The target is a BFN domain-containing protein from Thermogladius.

Target sequence: MPIPRLACELEDGRVFYLERVPYDIVLFIKKQNGEAIDDDRERFSDLLASMPEVLEALGRHVKRVLIEEFDEARGVYSAYVEFNDGNVTLRRKMVPSHAIFLALLVGKPIYVRRELVDAQESFYHDH

Starting minibinder sequence: MKEFYKIKKLEVEFISEEEYIELVERLLKKLLKKGKIKVKSGESEDEYIKEFIEQKLEDNDFGFSA

Here is the predicted structure of the unmutated complex.
């Protein structure tokens, strides 16, 4: 069975990959890009997308997502979601695909740490 | 140089299970060679890599995802 991955095109023209992402985000991105999905049943994200006041309330707290760490022992990246209520900034460590999903849903920016991009580029180009 | 780069565009791509396994094996072998990770006492590198791949192929954030 094909393994889905995210190709994240960065502002400097490089691409950062997240290997093996959940299928729900795959379908969400396809729908955002105008692709038809052959299923008349809605997913949780479809329901939320139909409730703009709920999304606006959630989005007031989510400020950005940063893909920041790679855990060599586990072979996984970690992201942080930054929340701000006007006075205090909180950071929650999340699985990158879930953090990205949240950012896409509420329309907030996603960043990748340069060190991770450099290391992955070197690895994928066999240097 | 910026410490973080913004994602401008996200695209979904697909690779074969064989290609994914090959990528994971290459990563693990490189990390073991550099001393970034170590296998447990009494466990071979081959056993570690096999178990890691089996875990990754069985782990699914959504369980029933097709």

All structures and binding changes described here are computational predictions, not experimental observations.

## Step 1: F14L + L31Y

Binder strand residue F14 rests on target P2 and P4, and helix residue L31 on target E72. Introduced into this binder, the pair is predicted to be neutral for binding. L14 keeps both proline contacts and Y31 adds target F70, suggesting that position 14 can manage without a ring. The starting design remains the current lead.

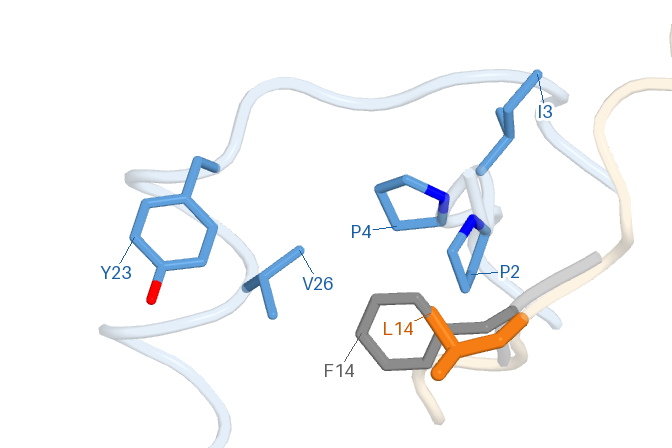
F14L, with the old side chain gray, the new one orange, and target residues including P2 and P4 blue. Here and below, any dashes link polar atoms that lie close in one sampled model; only those that persist from model to model count as bonds in the text.

## Step 2: Y20F + D59N

Binder helix residue Y20 lies against target I3 and R20, while loop residue D59 only grazes that arginine. Relative to the current lead, these replacements leave the predicted association unaltered and are not kept. F20 has the same partners, so the hydroxyl seems dispensable here. N59 gains a backbone hydrogen bond to target R20.

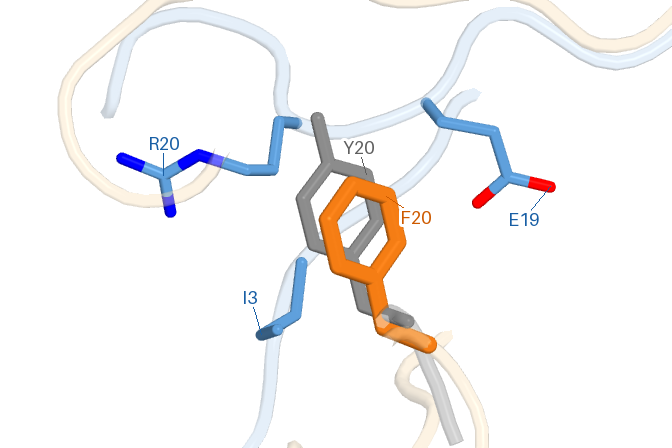
Y20F beside target I3, E19 and R20.

## Step 3: E13V

Binder strand residue E13 pairs backbones with target R5, forms a salt bridge to it and touches target A7. The variant is predicted to be an equivalent binder and is set aside. Valine keeps the pairing and leans on R5, perhaps making up for the lost salt bridge.

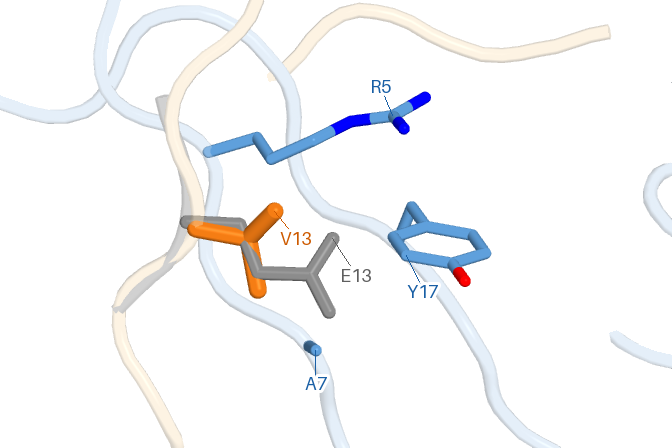
E13V beside target R5, A7 and Y17.

## Step 4: E11K + K36H

Binder strand residue E11 pairs backbones with target A7, and loop residue K36 touches target E72. Predicted affinity improves, and this variant becomes the current lead. K11 keeps the pairing, H36 hydrogen-bonds to E72, and binder F62 and G63, in the C-terminal tail, engage target G75. The added contacts may explain the gain, but neither replacement can be credited alone.

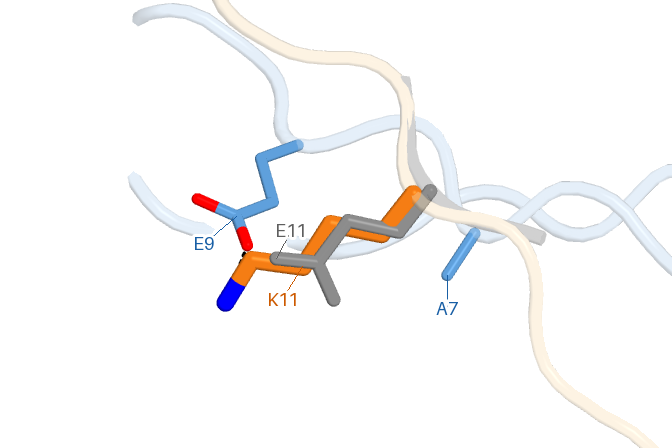
Binder E11K beside target A7 and E9.

## Step 5: E58D + F64Y

In the binder's tail, E58 brushes target R20, while F64 pairs backbones with target E19 and nestles among target F70, Y77, Q120, F123 and Y124. For this variant, computed affinity declines. D58 stays peripheral, but Y64 leaves the aromatic cluster for target V76. A hydroxyl may be costly to bury there, though its effect is not isolated.

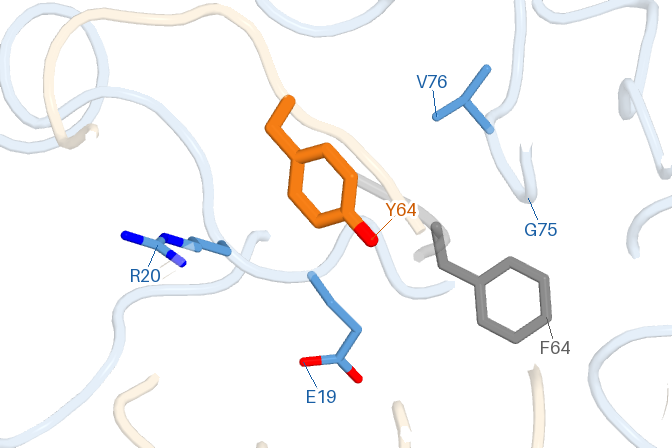
F64Y near target E19, G75 and V76, with the old binder laid onto the new pose.

## Step 6: F62L

Binder tail residue F62 lies against target R74 and G75. Introducing leucine is a predicted setback for binding. L62 merely skims target R20, and binder G63 loses its backbone bond to G75. The flat ring probably helps hold the tail in place.

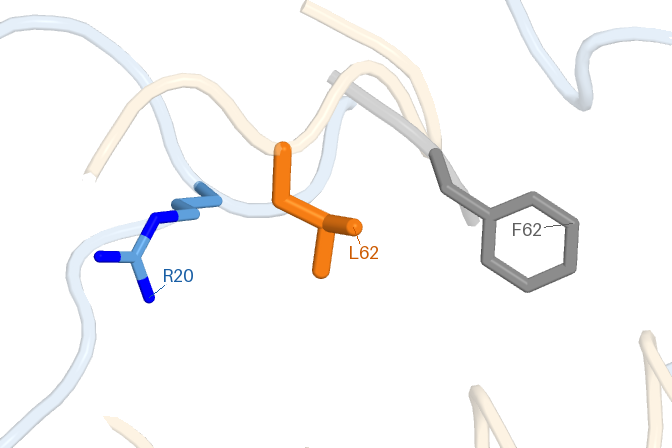
F62L near target R20, with the old binder laid onto the new pose.

## Step 7: I15T

Binder strand residue I15 pairs backbones with target I3 and rests on target R5. Relative to the current lead, threonine weakens the modelled association. It keeps both contacts and adds a hydrogen bond to the I3 backbone, but the tail releases target G75. The larger, nonpolar isoleucine may better cover the hydrocarbon stem of R5.

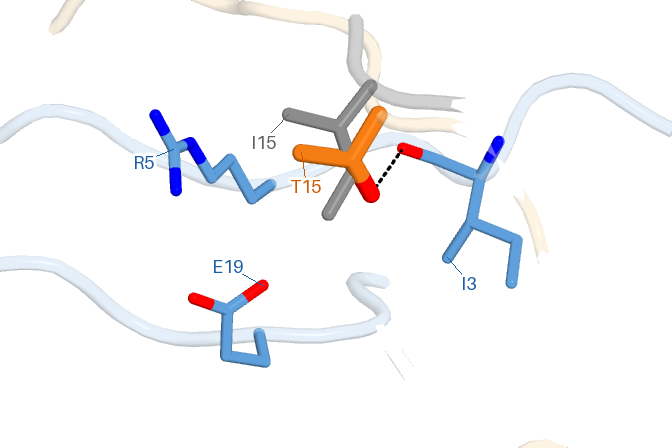
I15T beside target I3, R5 and E19.

## Step 8: Y5A + L57I

Binder strand residue Y5 touches target L10, E11, D12 and R114 and pairs backbones with target V112. In a binder loop, the L57 backbone bonds to target R20. The variant is predicted to be a weaker binder. Both positions keep their backbone bonds, but A5 no longer reaches target E11 or D12, and binder K2, K6 and K8 lose contacts with that E11. Shortening residue 5 is the likelier cause.

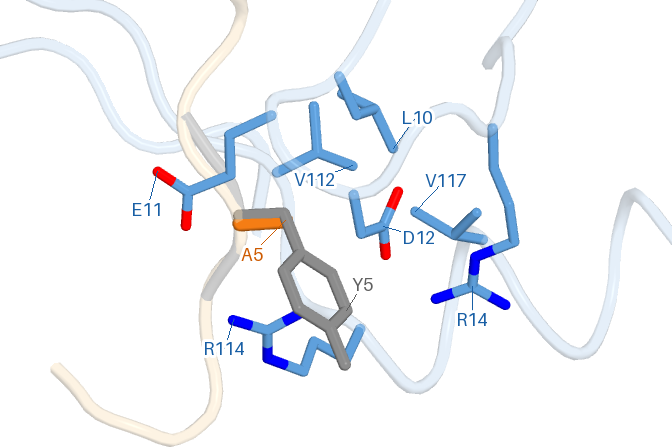
Y5A beside target L10, E11, D12 and R114.

## Step 9: K2Y + F14L

Binder loop residue K2 forms a salt bridge with target E11 and a backbone bond to target R114, while binder F14 covers target P2 and P4. Predicted affinity is diminished versus the current lead. Y2 gives up both bonds and moves to target E68 and R113, whereas L14 holds the prolines. Since F14L appears tolerated in step 1, suspicion falls on losing the lysine.

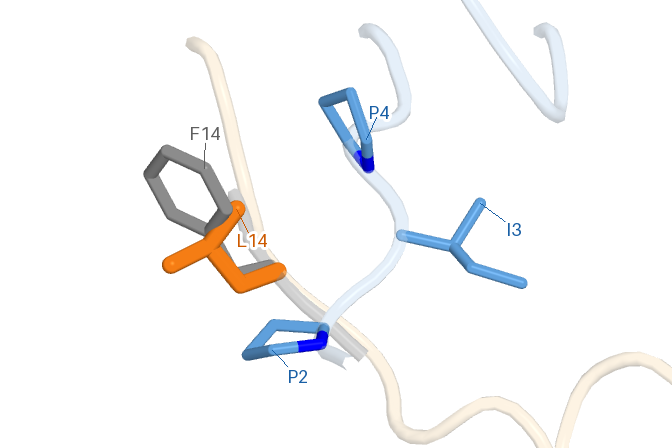
F14L beside target P2, I3 and P4.

## Step 10: E3Q

Binder loop residue E3 makes a salt bridge with target R113 and pairs backbones with target R114. With glutamine, computed affinity holds steady, and the current lead stands. Q3 keeps the pairing and adds a hydrogen bond to R114, while binder K2 shifts its salt bridge to target E68. These polar contacts seem interchangeable.

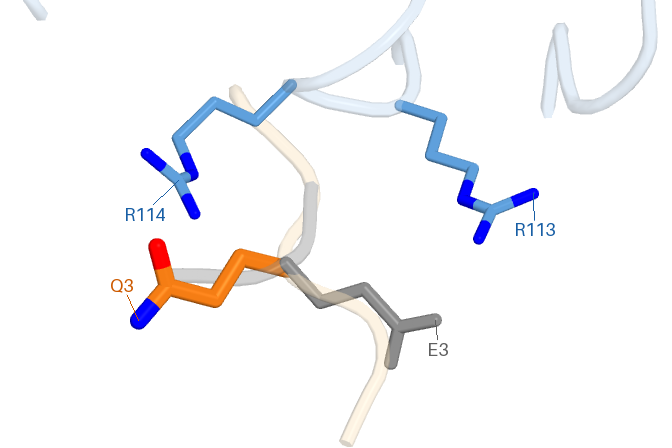
E3Q beside target R113 and R114.

## Step 11: I15S

Binder I15, which bonds to the backbone of target I3 and covers target R5, now becomes serine. This replacement is a setback for predicted binding. Like threonine, serine adds a hydrogen bond to I3, but it also loses R5. Both results suggest that an extra polar bond cannot substitute for nonpolar bulk here.

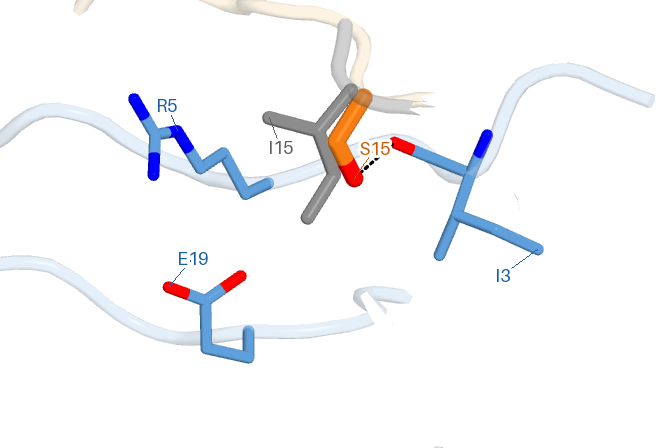
I15S beside target I3, R5 and E19.

## Step 12: F4Y + F64P

Binder strand residue F4 sits among target L66, E68, Y111, V112 and R113, and binder F64 fills the target's aromatic cluster. Together, the replacements weaken the predicted association. Y4 gains a hydrogen bond to E68 but loses V112. P64 loses the cluster and the backbone bond to target E19. Proline, lacking both an aromatic ring and an amide hydrogen, is the more plausible cause.

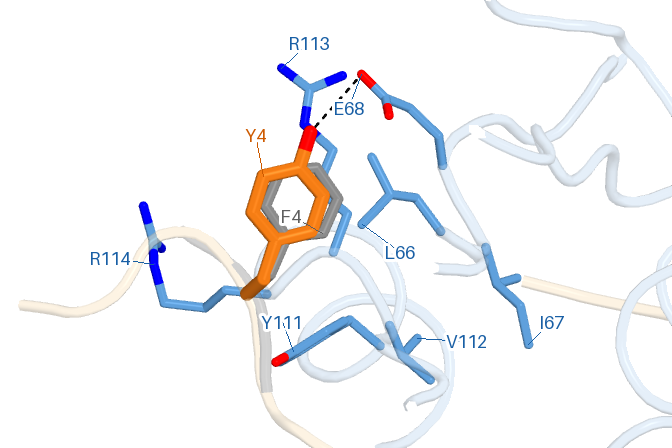
F4Y beside target L66, E68, Y111 and R113.

## Step 13: K11Y + G63H

Binder K11 and G63 pair backbones with target A7 and G75, respectively. Set against the current lead, the variant is expected to bind more weakly. Y11 keeps its pairing and adds packing against A7, but H63 leaves G75 for target R20 and P22. The tail may need glycine's flexibility, although losing the lysine's charge could also matter.

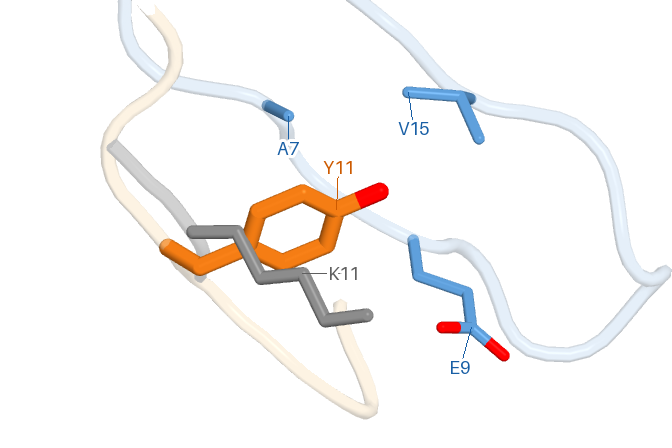
K11Y beside target A7, E9 and V15.

## Step 14: Y5K

Binder Y5, spanning target L10, E11, D12 and R114, now becomes lysine. Predicted affinity is retained, and the current lead is unchanged. K5 keeps all those partners except E11, along with the backbone pairing to target V112. Given the alanine variant, reach seems more important here than aromaticity.

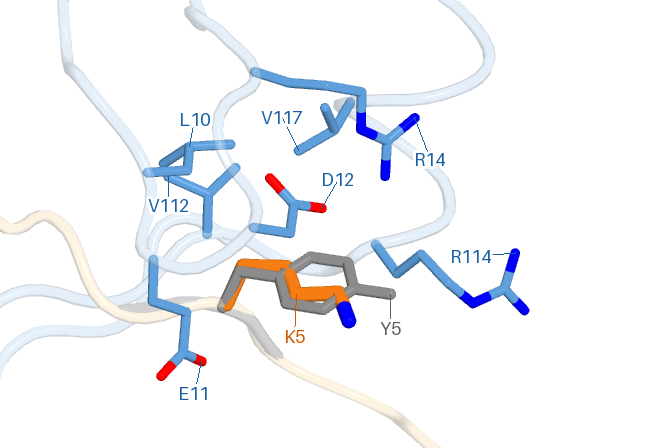
Y5K beside target L10, D12, V112 and R114.

## Step 15: E13A

Binder E13 still holds target R5 through its backbone and a salt bridge, and touches target A7. With alanine, predicted affinity improves, and the replacement is carried forward. A13 keeps the backbone pairing and rests on R5, while binder I15 gains packing against target I3. Valine also removes the charge but brings no gain in step 3, so small size may be what helps the strand settle.

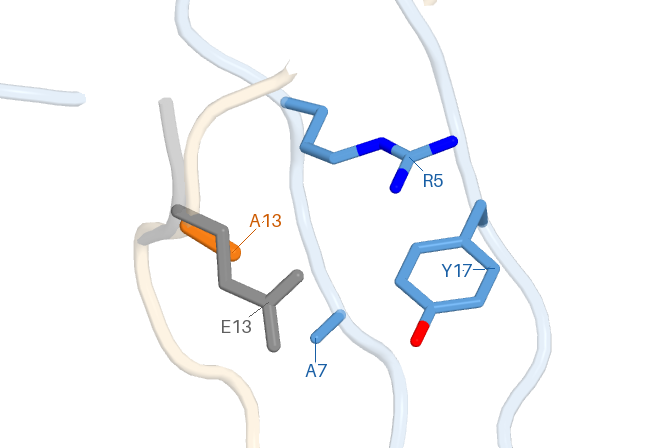
E13A beside target R5, A7 and Y17.

## Step 16: E58Y + F62D

Binder E58 hardly reaches target R20, while binder F62 bonds to that arginine through its backbone and covers target R74 and G75. The pair is a large setback for predicted binding. Neither new residue keeps a stable target contact, and binder helix residues L23 and L27 lose target F123 and F70, respectively. As in step 6, removing the ring probably unsettles the tail, though E58Y may contribute.

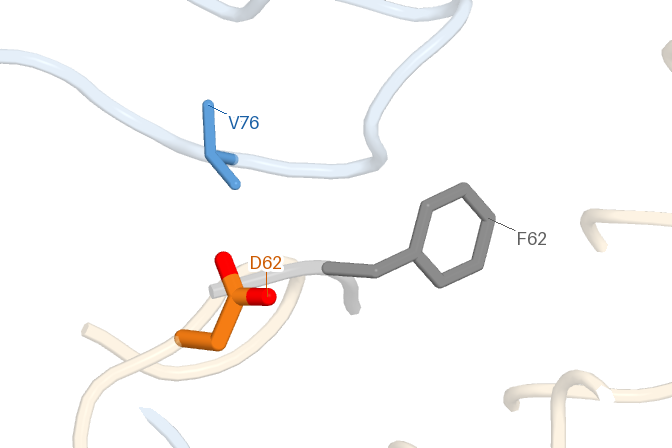
F62D near target V76, with the old binder laid onto the new pose.

## What this target wants

The best design carries E11K + E13A + K36H and is predicted to bind far better than the start.

Final sequence: MKEFYKIKKLKVAFISEEEYIELVERLLKKLLKKGHIKVKSGESEDEYIKEFIEQKLEDNDFGFSA

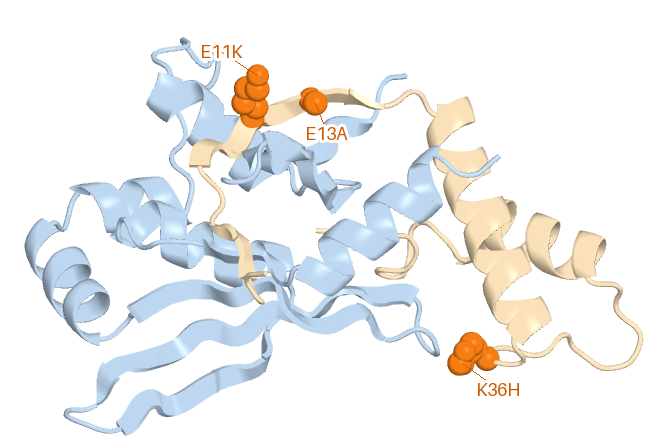
The final complex, with the target pale blue, the binder pale orange and the side chains that differ from the start as orange spheres.

The predictions favor a binder whose strands pair with the target's backbone, with nonpolar binder residues F4, I7, L10, V12, F14 and I15 packed alongside. Binder position 5 appears to need a long side chain, position 13 does best with alanine, and position 15 prefers isoleucine to small polar residues. Binder K11 and H36, favored as a pair, end up making a salt bridge with target E9 and a hydrogen bond with target E72, respectively.

The predictions also favor keeping the binder's tail intact: F62 against target R74 and G75, G63 paired with that glycine, and F64 in the aromatic cluster, which binder L23 and L27 also cover. Every variant altering positions 62 to 64 is predicted to bind more weakly, although only F62L is tested alone. Avoid disturbing that stretch or trading nonpolar packing for an extra hydrogen bond.